The target was the thiol reductase thioredoxin from a Thermoplasmata archaeon.

Target sequence: MPKPVPGTVVIVNDENFDQEVIRSEIPVVVDFYADWCAPCRATEALMRELSEHWVGRVKFAKVIVDESSAVTQSYGIHSIPAYLFLDQGKEKGREIGPVEPGEFRTILKKYFEFA

Starting minibinder sequence: LMQKYLKLLEDVAKYGKPLGFALYDPKKNIWYNIDARRNSSGKINIKVETRFKGKLLDEKLYENLSLEEAKDLFRKYFEKAN

All structures and binding changes described here were computed predictions, not measurements.

## Variant 1: asparagine 33 to isoleucine

Asn33, in the binder's second strand, packed against target Trp36 and hydrogen-bonded to its backbone. With isoleucine, predicted recognition was poorer than in the starting design, which remained the reference. Isoleucine kept the packing but could not form the hydrogen bond. Binder Trp31 also lost target His78, and binder Gly54 its bond to target Asp66. Asparagine's compact, polar shape probably fitted better.

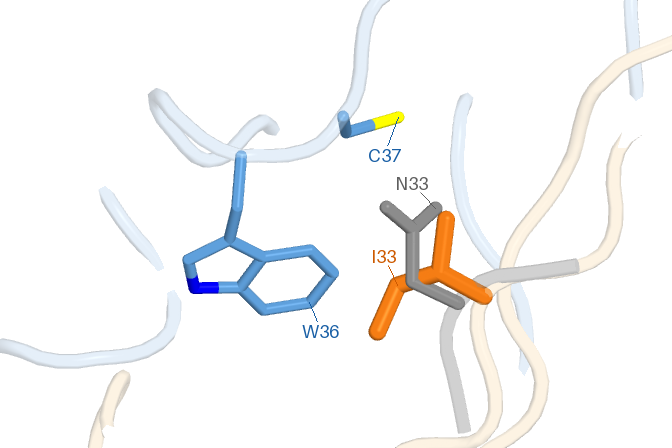
Asparagine 33 (gray) to isoleucine (orange), with target Trp36 and Cys37 (blue). Each close-up shows one of several predicted models, with close polar atoms joined by dashes; a bond that most other predictions lack is treated as absent in the text.

## Variant 2: aspartate 25 to lysine

Asp25, in the binder's first strand, had no steady target contact. Lysine was predicted to favor binding, and this variant became the reference. Lys25 made no steady contact either, but binder Tyr24 and Trp31 now packed against target Thr72, and binder Pro26 against target Gln73. Binder Ala22 lost a backbone bond to target Ser79, and Trp31 left His78. The charge reversal may have helped indirectly, settling neighboring residues against the target's helix.

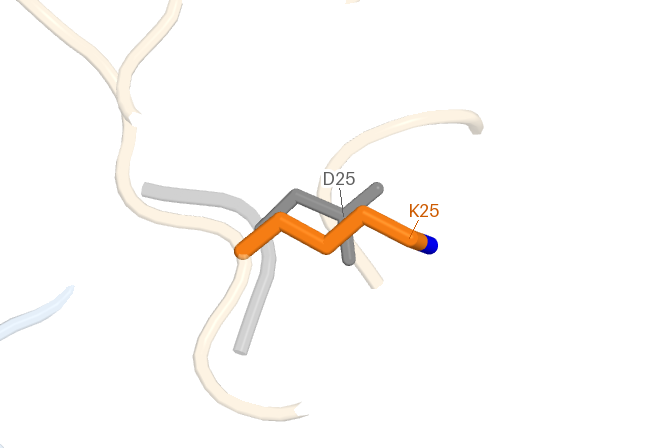
Aspartate 25 to lysine, with no target residue close enough to draw.

## Variant 3: lysine 55 to glutamate

Lys55, in the binder's fourth strand, lacked any persistent target contact. Glutamate probably made no difference to binding in the model and was not kept. It too stayed clear of the target, which likely explained the indifference to charge.

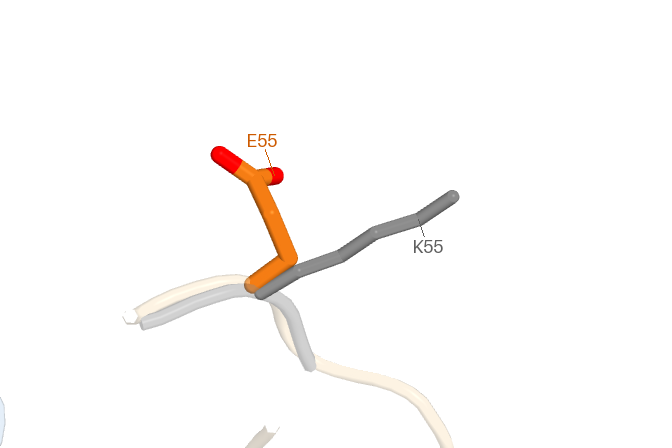
Lysine 55 to glutamate, with no target residue near enough to show.

## Variant 4: tyrosine 5 to valine

Tyr5, in the binder's first helix, rested against target Pro98. The valine variant was predicted to recognize the target less well than the reference. Valine only grazed Pro98, although binder Lys4 gained a hydrogen bond to that proline's backbone. The short side chain probably could not replace the ring's broad surface.

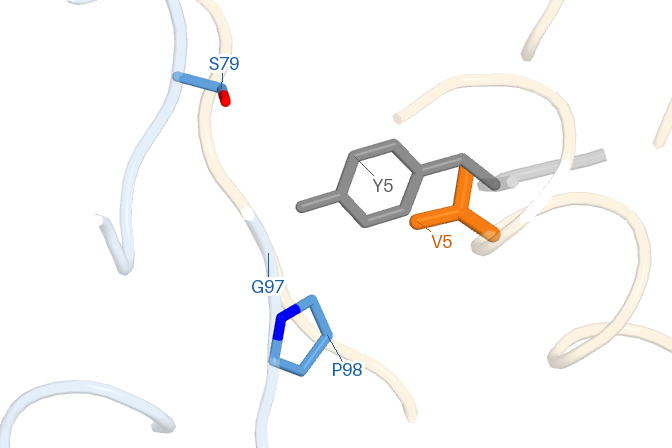
Tyrosine 5 to valine, with target Ser79, Gly97 and Pro98.

## Variant 5: asparagine 29 to tyrosine

Asn29, in the binder's second strand, only brushed target Ser69. Tyrosine here disfavored predicted binding. The ring packed against Ser69, binder Tyr5 reached target Ser79 and Gly97, and binder Ala22 regained its Ser79 bond. However, the packing on Thr72 and Gln73 gained with Lys25 disappeared, suggesting that the added bulk shifted the binder away from a better arrangement.

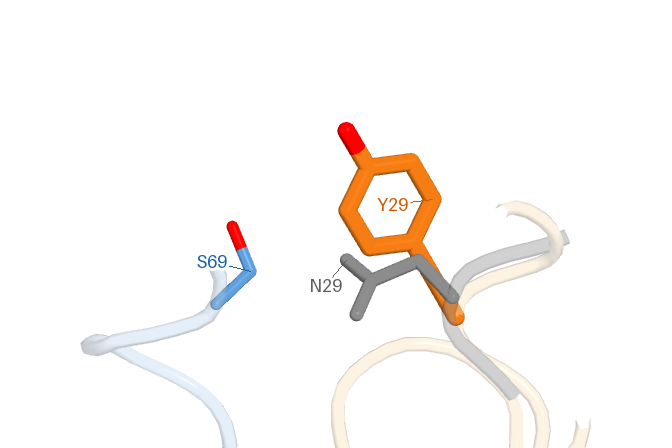
Asparagine 29 to tyrosine, with target Ser69.

## Variant 6: proline 26 to aspartate

Pro26, in a binder loop, lay against target Gln73. Aspartate was predicted to impair binding. It merely skimmed target His78, and binder Tyr24 and Trp31 lost target Thr72, while binder Tyr5 and Ala22 gained the same contacts as in the previous variant. Proline's rigid ring may have held this loop against the target's helix.

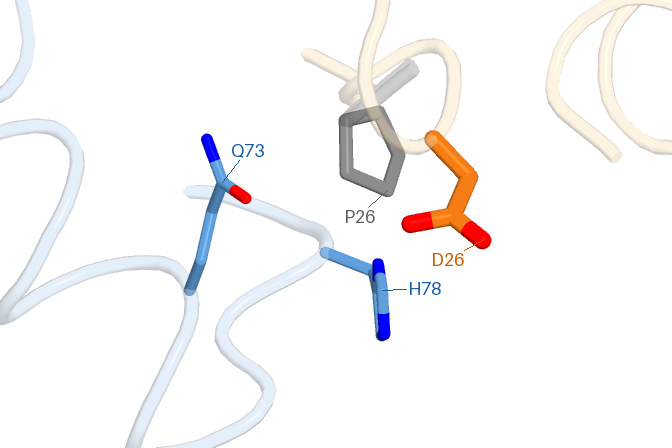
Proline 26 to aspartate, with target Gln73 and His78.

## Variant 7: lysine 17 to glutamate

Lys17, in a binder loop, formed a salt bridge with target Glu100. With glutamate, computed recognition was about equal to that of the reference, which was retained. The bridge vanished and nothing replaced it. It had apparently contributed little, as is common for charge pairs exposed to water.

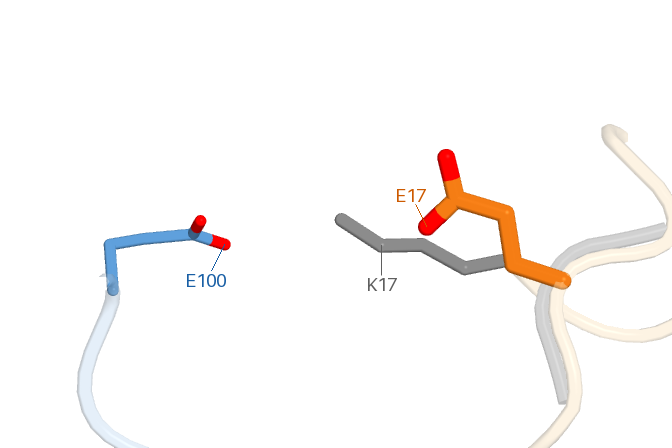
Lysine 17 to glutamate, with target Glu100.

## Variant 8: alanine 22 to histidine

Ala22, in the binder's first strand, nestled against target Trp36 and Ile80 and shared a backbone hydrogen bond with Ile80. Histidine strongly disfavored predicted binding. The model could not place this variant reliably, so its contacts were unknown. The ring was probably too large for the space alanine occupied.

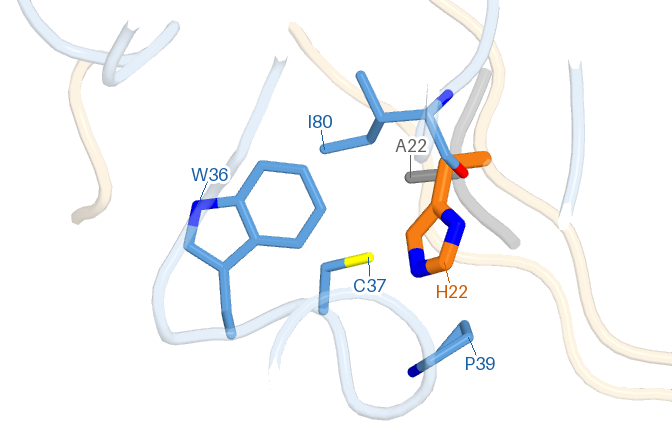
Alanine 22 to histidine, with target Trp36, Cys37, Pro39 and Ile80.

## Variant 9: arginine 51 to tyrosine

Arg51, in the binder's third strand, leaned on target Trp36. Tyrosine made essentially no difference to modelled binding and was not adopted. It also packed against Trp36, suggesting that either a flat guanidinium group or an aromatic ring could cover this part of the tryptophan.

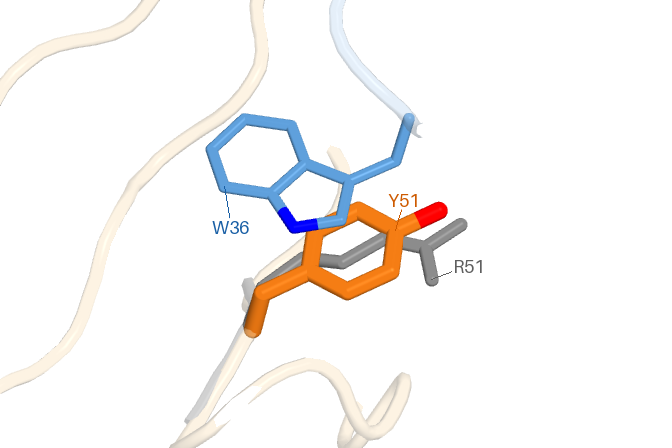
Arginine 51 to tyrosine, with target Trp36.

## Variant 10: glycine 54 to isoleucine

Gly54, in a binder loop, hydrogen-bonded through its backbone to target Asp66. In the isoleucine variant, predicted recognition fell below that of the reference. The bond was lost and isoleucine only grazed target Trp36 and Asp66, though binder Tyr5 gained contacts with target Ser79 and Gly97. The loop may have needed a backbone shape that glycine adopts easily and branched residues resist.

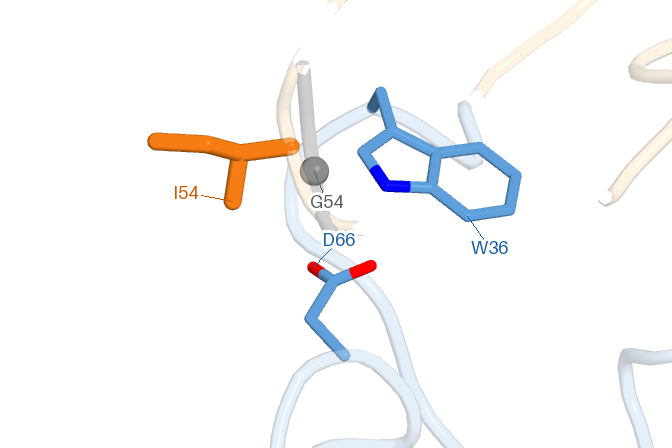
Glycine 54 to isoleucine, with target Trp36 and Asp66.

## Variant 11: leucine 1 to phenylalanine

Leu1, at the binder's amino terminus, packed against target Ile96. Phenylalanine had a neutral influence on predicted binding and was not kept. It left Ile96 and just brushed target His78, while binder Tyr5 gained a hydrogen bond to target Ser79. The terminal packing seemed dispensable.

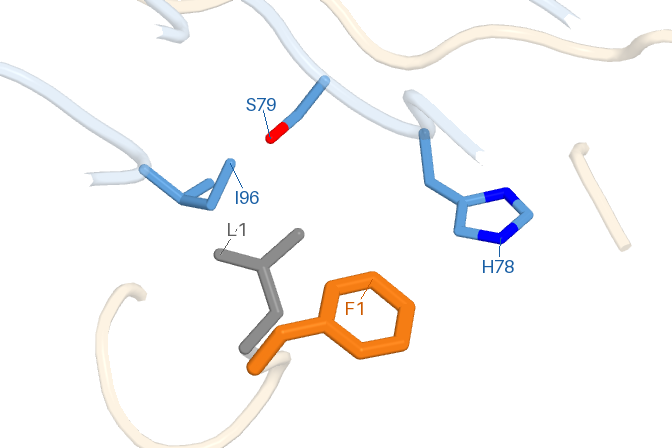
Leucine 1 to phenylalanine, with target His78, Ser79 and Ile96.

## Variant 12: leucine 1 to serine

The same binder leucine, lying against target Ile96, was changed to serine. This was predicted to improve binding, and the variant, still carrying Lys25, became the reference. Ser1 made no steady contact, and binder Tyr5 hydrogen-bonded to target Ser79. That bond had also appeared with phenylalanine, so the contacts alone did not explain the gain. A small polar residue may simply have suited the chain end.

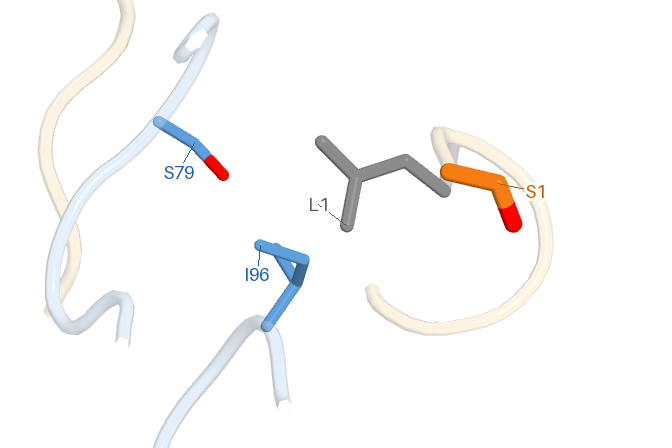
Leucine 1 to serine, with target Ser79 and Ile96.

## Variant 13: alanine 22 to leucine

Binder Ala22 still sat against target Trp36 and Ile80, its backbone paired with Ile80. With leucine, predicted recognition was far poorer than in the reference. Leucine preserved these contacts and also reached target Cys37. Since histidine had fared badly too, crowding seemed the likely cause, whether the larger side chain was polar or hydrophobic.

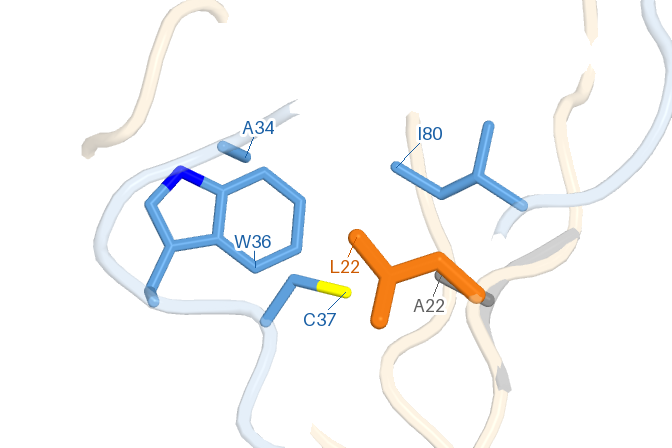
Alanine 22 to leucine, with target Ala34, Trp36, Cys37 and Ile80.

## Variant 14: tryptophan 31 to tyrosine

Trp31, in the binder's second strand, spanned target Trp36, Val65, Thr72, Ser79 and Ile80. Tyrosine disfavored binding in the model. It retained the hydrophobic partners Trp36, Val65 and Ile80 but lost Thr72 and Ser79. The smaller ring probably could not cover the whole patch.

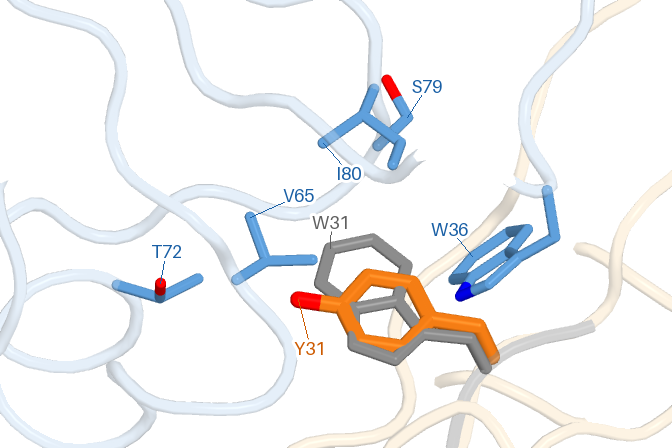
Tryptophan 31 to tyrosine, with target Trp36, Val65, Thr72, Ser79 and Ile80.

## Variant 15: asparagine 33 to glutamine

Binder Asn33 still touched target Trp36 and hydrogen-bonded to its backbone. Glutamine was predicted to impair binding. It kept both interactions, so the contacts offered no explanation. Together with the isoleucine result, this suggested that asparagine's exact length and shape mattered, beyond its ability to hydrogen-bond.

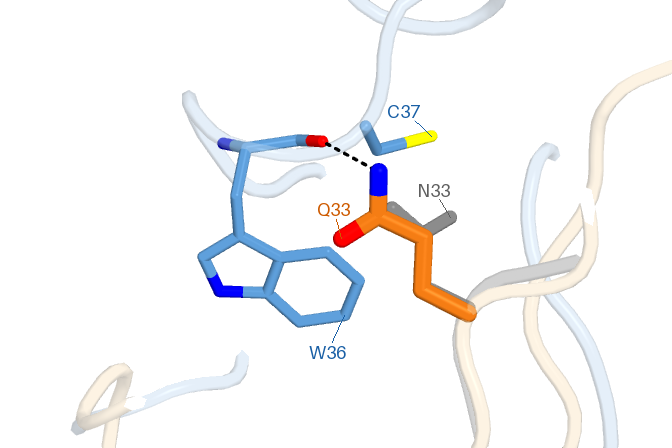
Asparagine 33 to glutamine, with target Trp36 and Cys37.

## Variant 16: tyrosine 24 to glutamine

Tyr24, in the binder's first strand, packed against target Thr72, Gln73 and His78, hydrogen-bonded to Gln73 and paired with the His78 backbone. The glutamine variant showed far poorer computed recognition than the reference. Both hydrogen bonds and the His78 packing survived, but packing against Thr72 and Gln73 was lost, including that by binder Trp31 and Pro26. The aromatic ring probably supported this whole cluster.

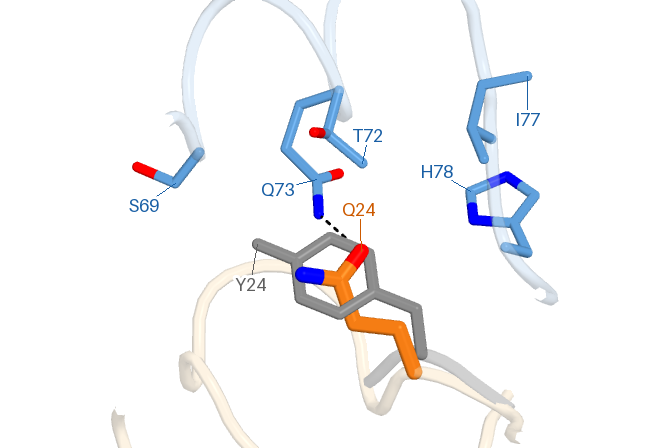
Tyrosine 24 to glutamine, with target Ser69, Thr72, Gln73, Ile77 and His78.

## Variant 17: leucine 23 to phenylalanine

Leu23, in the binder's first strand, lightly touched target His78 and Ser79. Phenylalanine strongly disfavored predicted binding. It packed against Ser79, but binder Tyr24 and Trp31 lost target Thr72, and binder Pro26 lost target Gln73. The larger ring may have tilted the strand away from the target's helix.

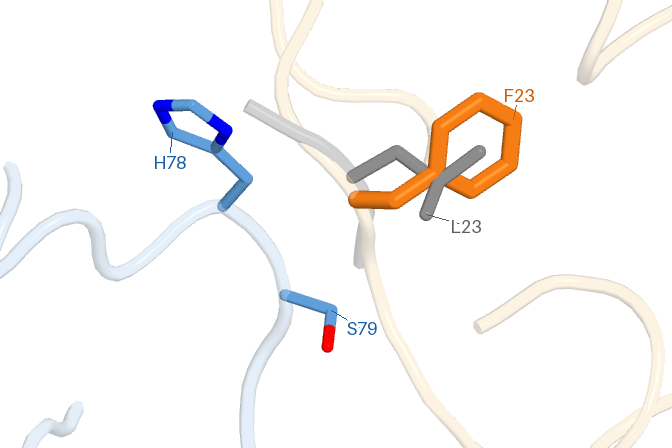
Leucine 23 to phenylalanine, with target His78 and Ser79.

## Variant 18: tyrosine 24 to isoleucine

Binder Tyr24 lay against target Thr72, Gln73 and His78, with hydrogen bonds to Gln73 and the His78 backbone. Isoleucine was predicted to impair binding, though less severely than glutamine. Only its His78 contacts remained, and binder Pro26 and Trp31 again lost their hold on the target's helix. Hydrophobic bulk may have partly replaced the ring, which seemed more important than the bond to Gln73.

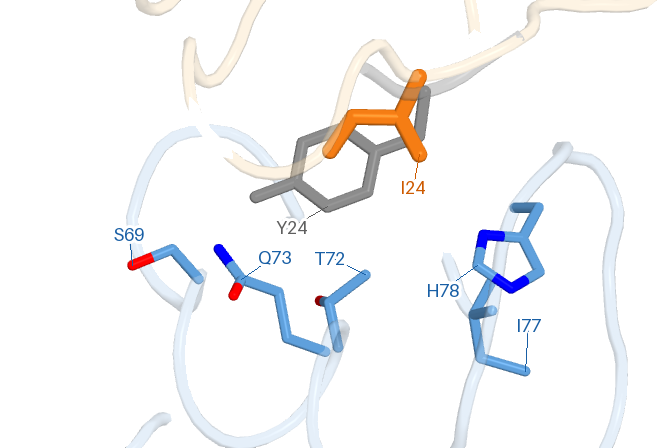
Tyrosine 24 to isoleucine, with target Ser69, Thr72, Gln73, Ile77 and His78.

## The final design

The best design was variant 12, carrying aspartate 25 to lysine and leucine 1 to serine. Its interface was modelled with confidence, and its predicted binding was far better than that of the starting design.

Final sequence: SMQKYLKLLEDVAKYGKPLGFALYKPKKNIWYNIDARRNSSGKINIKVETRFKGKLLDEKLYENLSLEEAKDLFRKYFEKAN

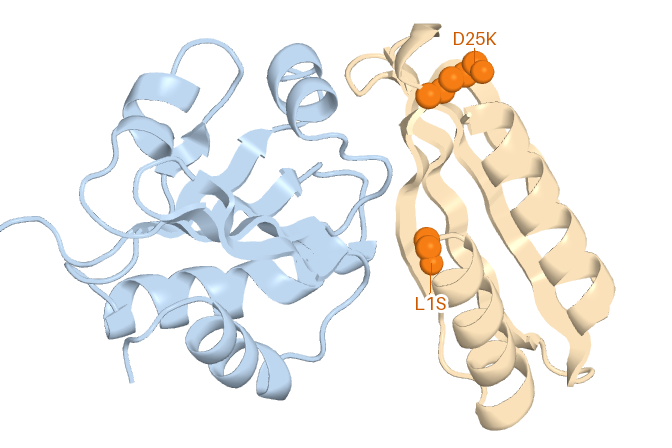
The final complex, with the target pale blue, the binder pale orange and the substituted side chains as orange spheres.

The predictions favored a binder strand paired with the backbone of target His78 and Ile80, with small alanine at position 22 and leucine rather than phenylalanine at 23. Binder Trp31 supplied a broad ring over the patch around target Trp36, Val65 and Ile80, while Tyr24 and Pro26 joined it against target Thr72 and Gln73. Compact, polar Asn33 suited the target's Trp36 backbone, flexible Gly54 suited its Asp66, and aromatic Tyr5 lay against its Ser79, with binder Leu8 covering target Pro98.

Outside this core, the predictions preferred lysine at binder position 25 and serine at 1, although neither steadily touched the target. They tolerated charge reversal at 17 and 55 and tyrosine at 51. They disfavored added bulk at 22, 23, 29 and 54, smaller side chains at 5, 24 and 31, and new contacts gained at the expense of packing against target Thr72 and Gln73.